Target, a PBP family phospholipid-binding protein from Maritimibacter: MRTALLPFALAAPITAQAEGAKLALDCTGPDGATHSFLFAPVETDDTGMGLVTVGDDATPGIAGGFFGPWSWIRDEVKYTLMVDGDATDAGVPMLLHALDTTSAPFTSTLENMTCEAPF

Starting binder, a nanobody (VHH): QVQLQESGGGLVQPGGSLRLSCAASGFTFSKHVMNWVRQAPEKGLEWVSAIKGKSKKTYYKDSVKGRFTVSRDNAKNTLYLQMNSLKPEDAAQYYCAKLGSYYDGKPYYRGQGTQVTVSS

Co-folded model of the target and the binder:
Amino acid sequence: MRTALLPFALAAPITAQAEGAKLALDCTGPDGATHSFLFAPVETDDTGMGLVTVGDDATPGIAGGFFGPWSWIRDEVKYTLMVDGDATDAGVPMLLHALDTTSAPFTSTLENMTCEAPF
Amino acid sequence: QVQLQESGGGLVQPGGSLRLSCAASGFTFSKHVMNWVRQAPEKGLEWVSAIKGKSKKTYYKDSVKGRFTVSRDNAKNTLYLQMNSLKPEDAAQYYCAKLGSYYDGKPYYRGQGTQVTVSS
């Protein structure tokens, strides 16, 4: 089944989007490795669901809402970031799933993270 | 089980103020980040504000920053939202919310909400 229907159509030129719509997550993985994620709405509704850009290079992605999940494809790896538990002062537990289709057989990873988030 | 109950909504003129409360039970309130979200008629759920449990660091949607103040009383298991300089676009059903687990199919919990109406 071909589901490479990445919903990124050629967007009309982007006029100035509200910068306050960006979501920055600073995450720490199990070995202390850091990851930064930046999601900016493109065609999201007021629940935050819809199309976003990911990172400074504007990779197309999809948001499932204000609390995620967020998914995107980069270099033929599909990433999904999702909340995995209670948010506390220590941060938000999250899972990053990566499905790499560039190898035979396909490989996947699931990495636990703790993220600083506004929620 | 997690229970959240909002109160304090009402009718106010533009420029007016309201203070919302949320009574929480069924979890260790003081550990958890609490959120305010809102839903206007025929619209989706919109995030408004959050406050961390112990540090009480606060976060706001840009359009309410400077007008709304989130706070909490951990001894009373109560979350508050002080809303000043209210505008017609702030009219909505307001909910307090806490995150859950996406894997369990319950990404957040909320109460039944309290209605805020802004009209002249």

The site lies mostly on target loops. It combines an acidic stretch, running from Asp84 through Asp86 to Asp89, with hydrophobic residues including Phe66, Phe67, Val83 and Phe119, and further acids at Glu43, Asp45 and Glu116. Residues are numbered sequentially along each chain, not by an antibody scheme. All structures and binding outcomes here come from prediction, and none has been measured.

Trial 1. With N35D in place, the binder is predicted to engage the target better than the starting design does. In CDR1, Asn35 rests against target Phe67, while Asp35 also reaches Phe119. Framework Leu45 gains backbone hydrogen bonds to target Asp45, though it is unclear why an acid at 35 would favor this. The variant becomes the parent sequence, on which further replacements are made.

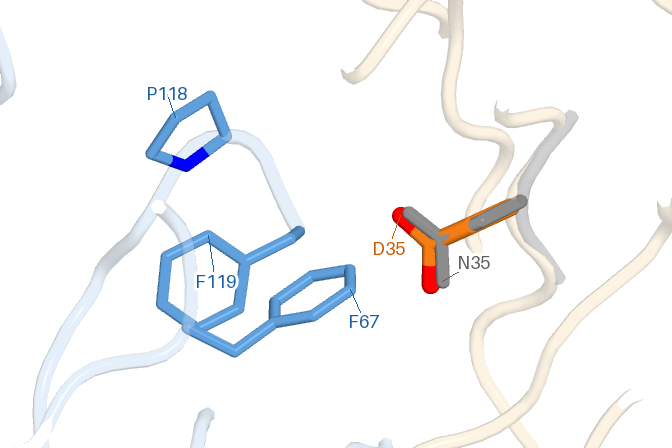
N35D beside target Phe67, Pro118 and Phe119, with the old side chain gray, the new one orange and target residues blue. In every panel, a dashed line is a polar contact in that particular model; the discussion ignores those that don't recur across predictions.

Trial 2. The K52M/S101D variant's affinity is estimated to be far lower than that of the parent sequence, which is kept. Lys52 in CDR2 lies against target Asp89 and forms a salt bridge with Glu116, while Ser101 in CDR3 only grazes target Val83, Asp84 and Gly85. The variant cannot be placed reliably. Both replacements make the binder more negative opposite an acidic surface, so either could be responsible.

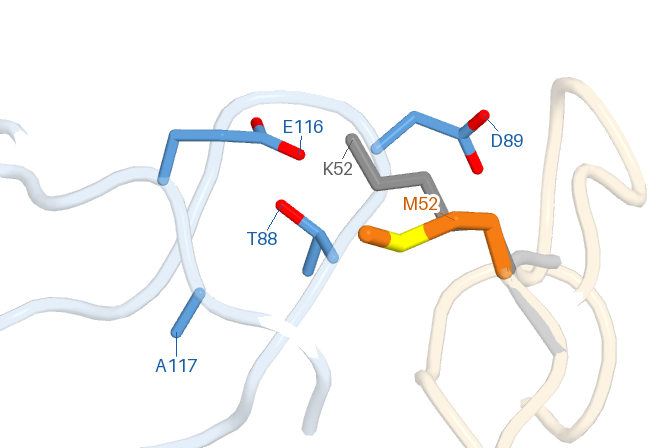
K52M overlaid on the parent pose, near target Asp89 and Glu116.

Trial 3. Consider K31E with S101K, a pair predicted to improve binding. Glu31 in CDR1, like the lysine before it, only brushes target Ala87, Thr88 and Asp89. Binder Lys101 settles against target Asp84 and Gly85, which the serine hardly reaches. A long, positive side chain beside an aspartate is a plausible source of the gain, but neither replacement is made alone. Both enter the parent sequence.

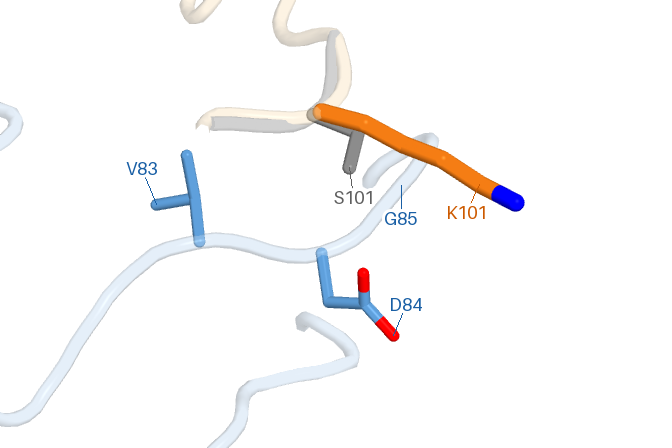
S101K beside target Val83, Asp84 and Gly85.

Trial 4. For G53M, the computed consequence is a large loss in complex formation, and it is dropped. Gly53 in CDR2 hydrogen-bonds to target Asp89 through its backbone. Methionine keeps that bond and leans on target Thr88 and Asp89, but binder Lys52 loses its contact with Asp89 and binder Ser55 its side-chain bond. The added bulk probably disturbs the loop's fit around this aspartate.

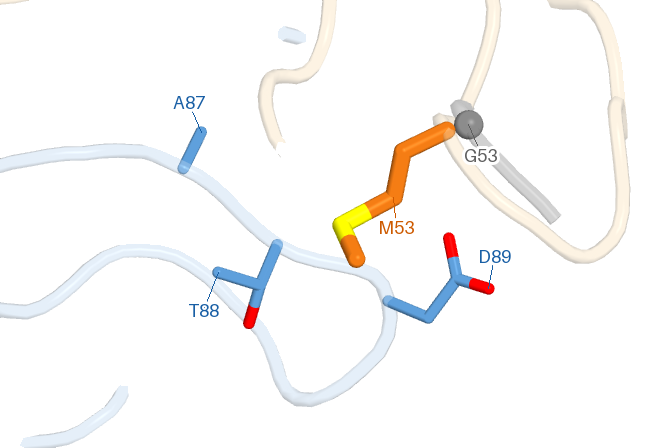
G53M beside target Ala87, Thr88 and Asp89.

Trial 5. When K98Y is introduced into the parent sequence, predicted binding is greatly weakened. Lys98 in CDR3 forms a salt bridge with target Asp86, whereas the neutral tyrosine scarcely meets it. The binder shifts, trading a backbone bond between its Gly100 and target Gly85 for one between its Leu99 and target Ala87. The lost charge pair is the likely cost, and Lys98 stays.

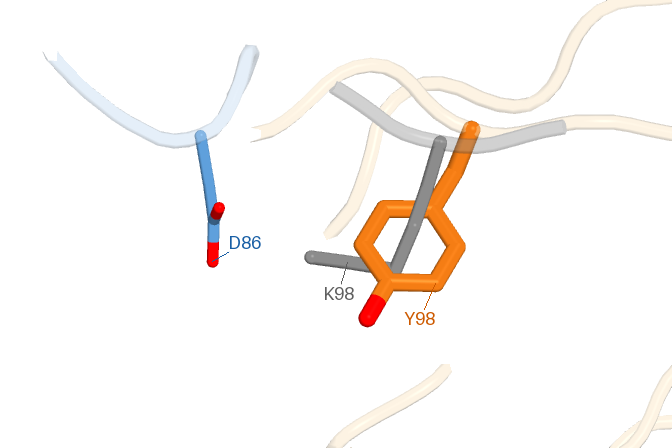
K98Y beside target Asp86.

Trial 6. With S55G in place, the modelled binder engages the target about as well as the parent sequence does. Ser55 in CDR2 bonds to target Asp89 through both backbone and side chain, while glycine makes no lasting contact. Elsewhere, target Glu43 gains a salt bridge with binder Lys61 but also comes near the like charge of binder Glu46. The serine's bonds may be dispensable or compensated. S55G is not carried forward.

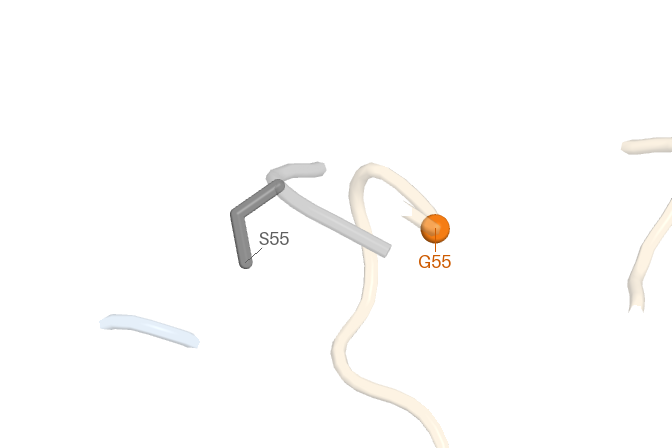
S55G, with the parent binder overlaid on the new pose and no target residue near enough to draw.

Trial 7. The K101D variant's affinity is estimated to be far below that of the parent sequence. Binder Lys101 lies along target Asp84 and Gly85, and with aspartate there, no dependable complex emerges. Repulsion from the acidic loop is a reasonable inference, and would also fit trial 2. Lys101 is retained.

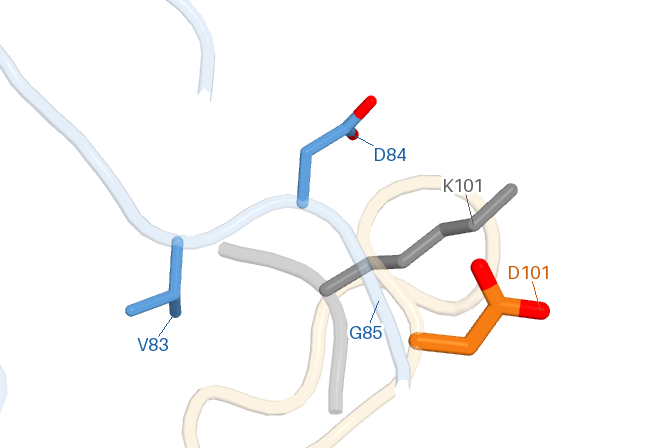
K101D overlaid on the parent pose, near target Val83, Asp84 and Gly85.

Trial 8. Consider K52M alone, which is predicted to worsen binding sharply. In the current parent sequence Lys52 rests on target Asp89, although the earlier bridge to Glu116 is absent. The methionine variant finds no convincing pose. Methionine is similar in length but uncharged, suggesting that the lysine's amino group matters among these target acids. Lys52 stays.

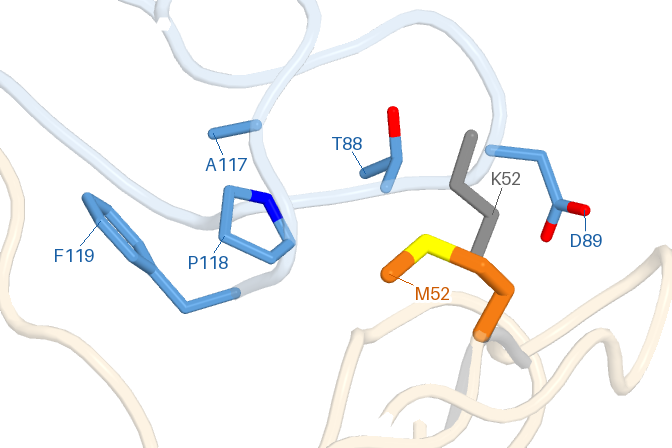
K52M overlaid on the parent pose, near target Thr88, Asp89 and Phe119.

Trial 9. K98H and L99P together bring a large predicted loss in complex formation, and neither is kept. Binder Lys98 pairs with target Asp86, and its neighbor Leu99 nestles among target Phe67, Val92 and Phe119. The variant's placement is uncertain. Histidine is mostly neutral, and proline shortens the hydrophobic reach while constraining the backbone, so both may contribute.

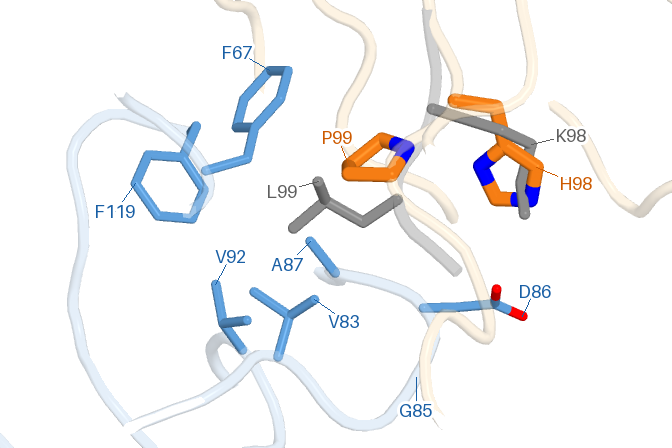
K98H and L99P overlaid on the parent pose, near target Phe67, Asp86, Val92 and Phe119.

Trial 10. When H32Y and L99G are introduced, modelled binding is much weaker, and the pair is set aside. His32 in CDR1 touches and hydrogen-bonds to target Asp86, an arrangement the larger tyrosine may not reproduce. Glycine at binder position 99 removes the side chain that meets target Phe67, Val92 and Phe119. No trustworthy pose results, and the two effects cannot be separated.

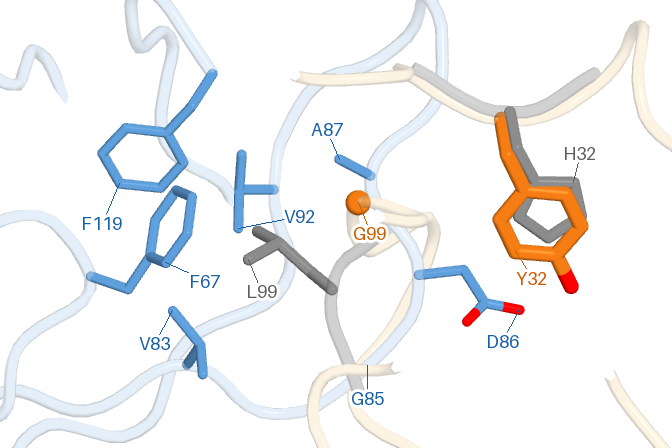
H32Y and L99G overlaid on the parent pose, near target Phe67, Asp86, Val92 and Phe119.

Trial 11. With K54S and K101D in place, the target is expected to be engaged far worse than by the parent sequence, which stands. Lys54 in CDR2 bonds to target Asp89 through its backbone, as serine could in principle, while binder Lys101 adjoins target Asp84. The variant has no well-defined binding mode. K101D does this by itself, so little can be learned about K54S.

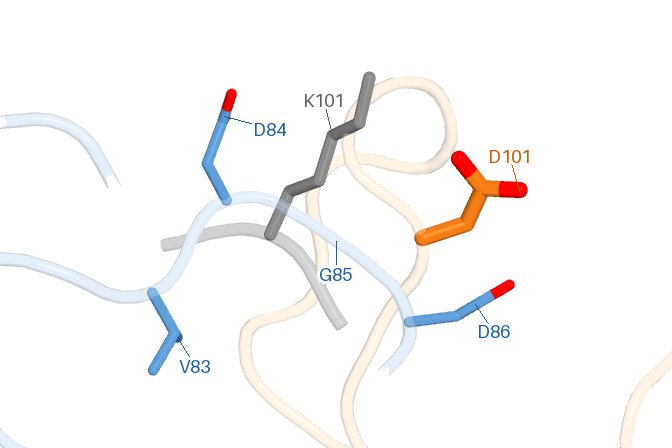
K101D overlaid on the parent pose, near target Asp84, Gly85 and Asp86.

Trial 12. The L99N variant's estimated affinity is much lower than that of the parent sequence. Asparagine is close to leucine in size, but would put a polar amide against target Phe67, Val92 and Phe119, and the complex is no longer modelled reliably. This points to a need for well-fitting hydrophobic bulk, consistent with the proline and glycine variants. Leu99 remains.

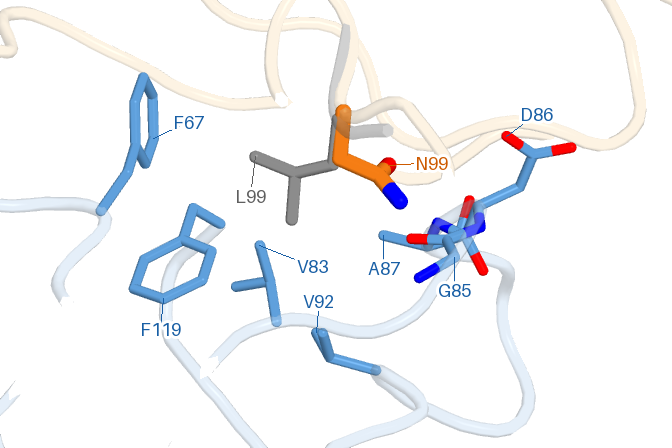
L99N overlaid on the parent pose, near target Phe67, Val83, Val92 and Phe119.

Trial 13. Consider V33Y with K54D, which together worsen predicted binding. In CDR1, Tyr33 preserves valine's backbone bond to target Ala87 and its contact with Ala87 and Thr88, and adds Phe119. Binder Asp54 keeps its backbone bond to target Asp89 but brings a like charge close, and binder Ser55 loses its bonds to that residue. Backbone bonds in CDR3 also rearrange. Repulsion may outweigh the added packing, though the replacements are not separated. Neither is kept.

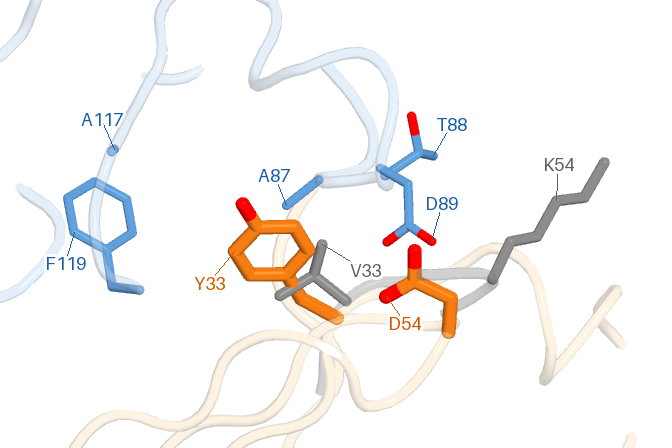
V33Y and K54D beside target Ala87, Thr88, Asp89 and Phe119.

Trial 14. For D35N, the computed consequence is a large gain in complex formation, and it enters the parent sequence. Both side chains rest against target Phe67, so the contacts do not explain the difference. This reverses the replacement favored in trial 1, now with binder Glu31 and Lys101 present. The preference may depend on the surrounding sequence, and the two trials support no simple rule about charge here.

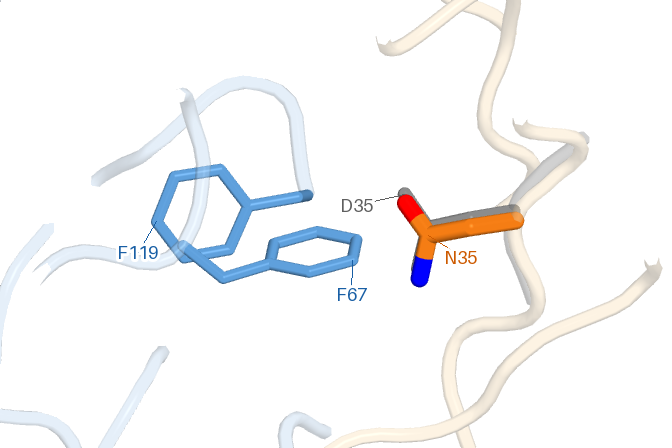
D35N beside target Phe67 and Phe119.

Trial 15. When V33W and K52R are introduced into the new parent sequence, predicted binding falls steeply. Binder Trp33 keeps valine's contacts, extends to target Val92 and hydrogen-bonds to Thr88 and Asp89. Binder Arg52 bridges to target Glu116, as Lys52 does in this parent, but no longer lies against Asp89. Binder Gly53 and Lys54 lose their backbone bonds to that aspartate, suggesting that the larger side chains, singly or together, unseat CDR2. Both are dropped.

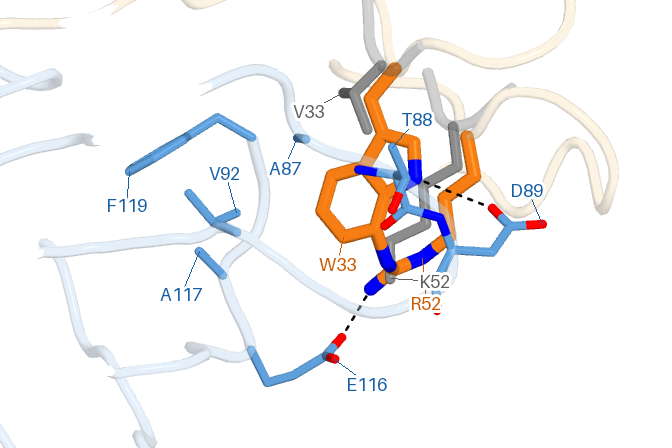
V33W and K52R beside target Thr88, Asp89, Val92 and Glu116.

Trial 16. With K52S and K101G in place, modelled engagement is far poorer, and the parent sequence is unchanged. Binder Ser52 hydrogen-bonds to target Asp89 but gives up the salt bridge to Glu116. Binder Gly101 loses the lysine's contact with target Asp84, and the adjacent Tyr102 leaves target Met82 to bond with the backbone of Val83. Removing positive charge opposite both acidic patches probably accounts for the loss.

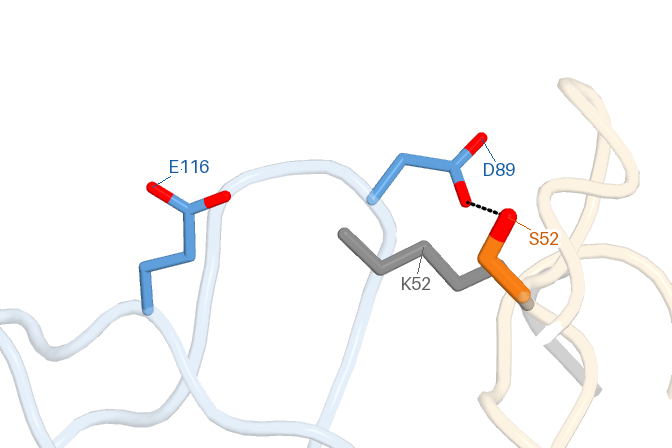
K52S beside target Asp89 and Glu116.

Trial 17. The V33L/G53Y variant's affinity is estimated to be far lower than that of the parent sequence, and it is not adopted. Binder Leu33 holds on to target Ala87 and Phe119 but loses Thr88, while binder Tyr53 keeps its backbone bond and lies across target Thr88 and Asp89. In the framework, Leu45 loses its bonds to target Asp45, and Trp47 leaves target Phe67. Crowding at binder position 53 would agree with trial 4, although V33L may contribute.

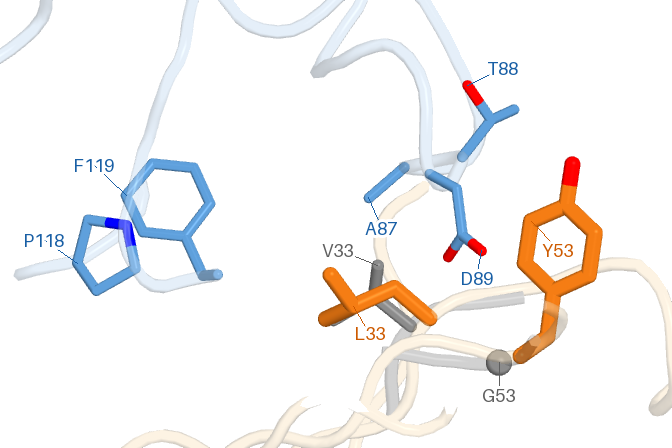
V33L and G53Y beside target Ala87, Thr88, Asp89 and Phe119.

Trial 18. Consider Y59M, which is expected to worsen binding. Tyrosine and methionine at this CDR2 position both touch target Pro118, so the contacts offer no clear cause. A flat aromatic ring may simply stack against proline better than a flexible chain does. Tyr59 is kept.

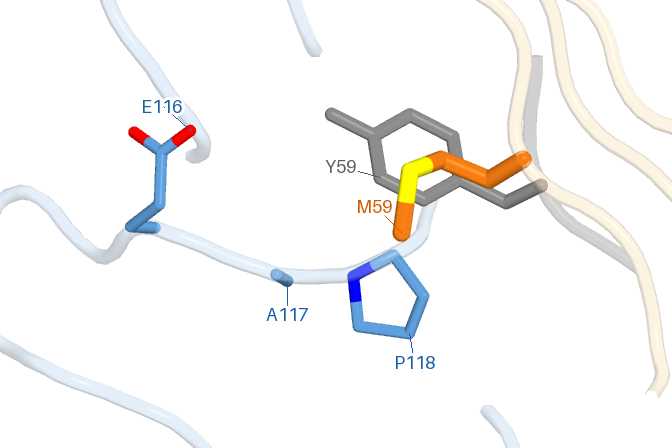
Y59M beside target Glu116, Ala117 and Pro118.

Trial 19. V33R makes essentially no difference to predicted complex formation. Binder Arg33 retains the backbone bond to target Ala87, forms a salt bridge with Glu116 and hydrogen-bonds to the backbones of target Thr88, Ala117 and Phe119. It gives up valine's packing against Phe119, and that loss, with the cost of stripping water from arginine, may cancel the new bonds. Val33 stays.

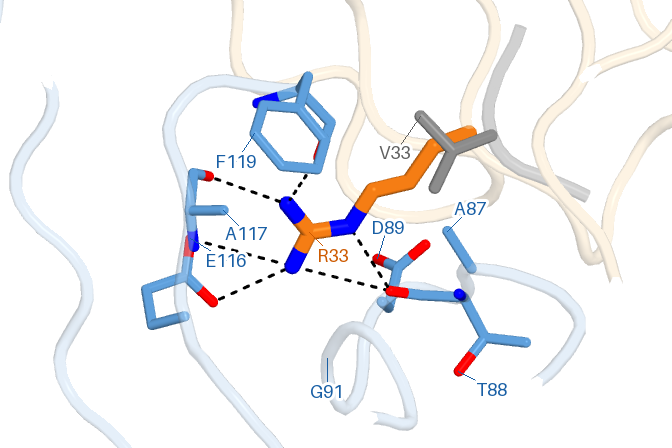
V33R beside target Thr88, Glu116, Ala117 and Phe119.

The best design overall is the variant from trial 14. It differs from the start only by K31E and S101K, is predicted to bind far better, and has a confidently modelled interface.

Its sequence: QVQLQESGGGLVQPGGSLRLSCAASGFTFSEHVMNWVRQAPEKGLEWVSAIKGKSKKTYYKDSVKGRFTVSRDNAKNTLYLQMNSLKPEDAAQYYCAKLGKYYDGKPYYRGQGTQVTVSS

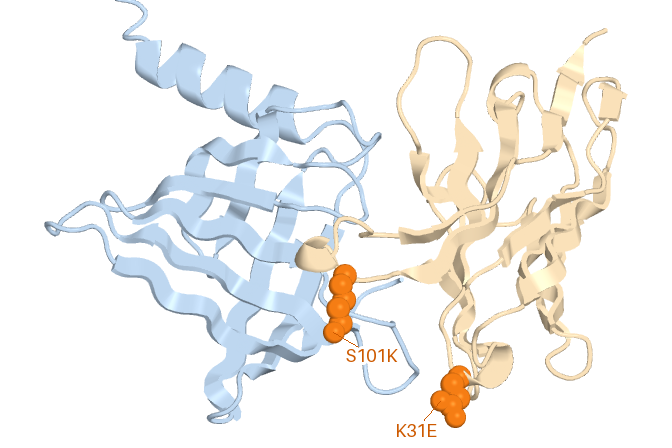
The whole final complex, with the target pale blue, the binder pale orange and the side chains from K31E and S101K as orange spheres.

The predictions favor a binder that meets this target's acids with lysines: Lys52 by target Asp89 and Glu116, Lys98 by Asp86, and Lys101 by Asp84. They also favor hydrophobic Leu99 against target Phe67 and Phe119, aromatic Tyr59 against target Pro118, and glycine at binder position 53, where the CDR2 backbone wraps around target Asp89. Binder His32, Leu45, Trp47 and Tyr108 add supporting contacts that are not tested individually. Binder position 33 bonds to target Ala87 through its backbone and accepts valine or arginine, position 55 accepts serine or glycine, and position 35 prefers asparagine in the final background.

The predictions argue against an acid at binder position 101 and possibly 54, neutral replacements at 52 or 98, a polar residue at 99, and bulk at 53. Extra contacts from a larger side chain bring no predicted benefit when they come at the expense of the binder's hold on target Asp89.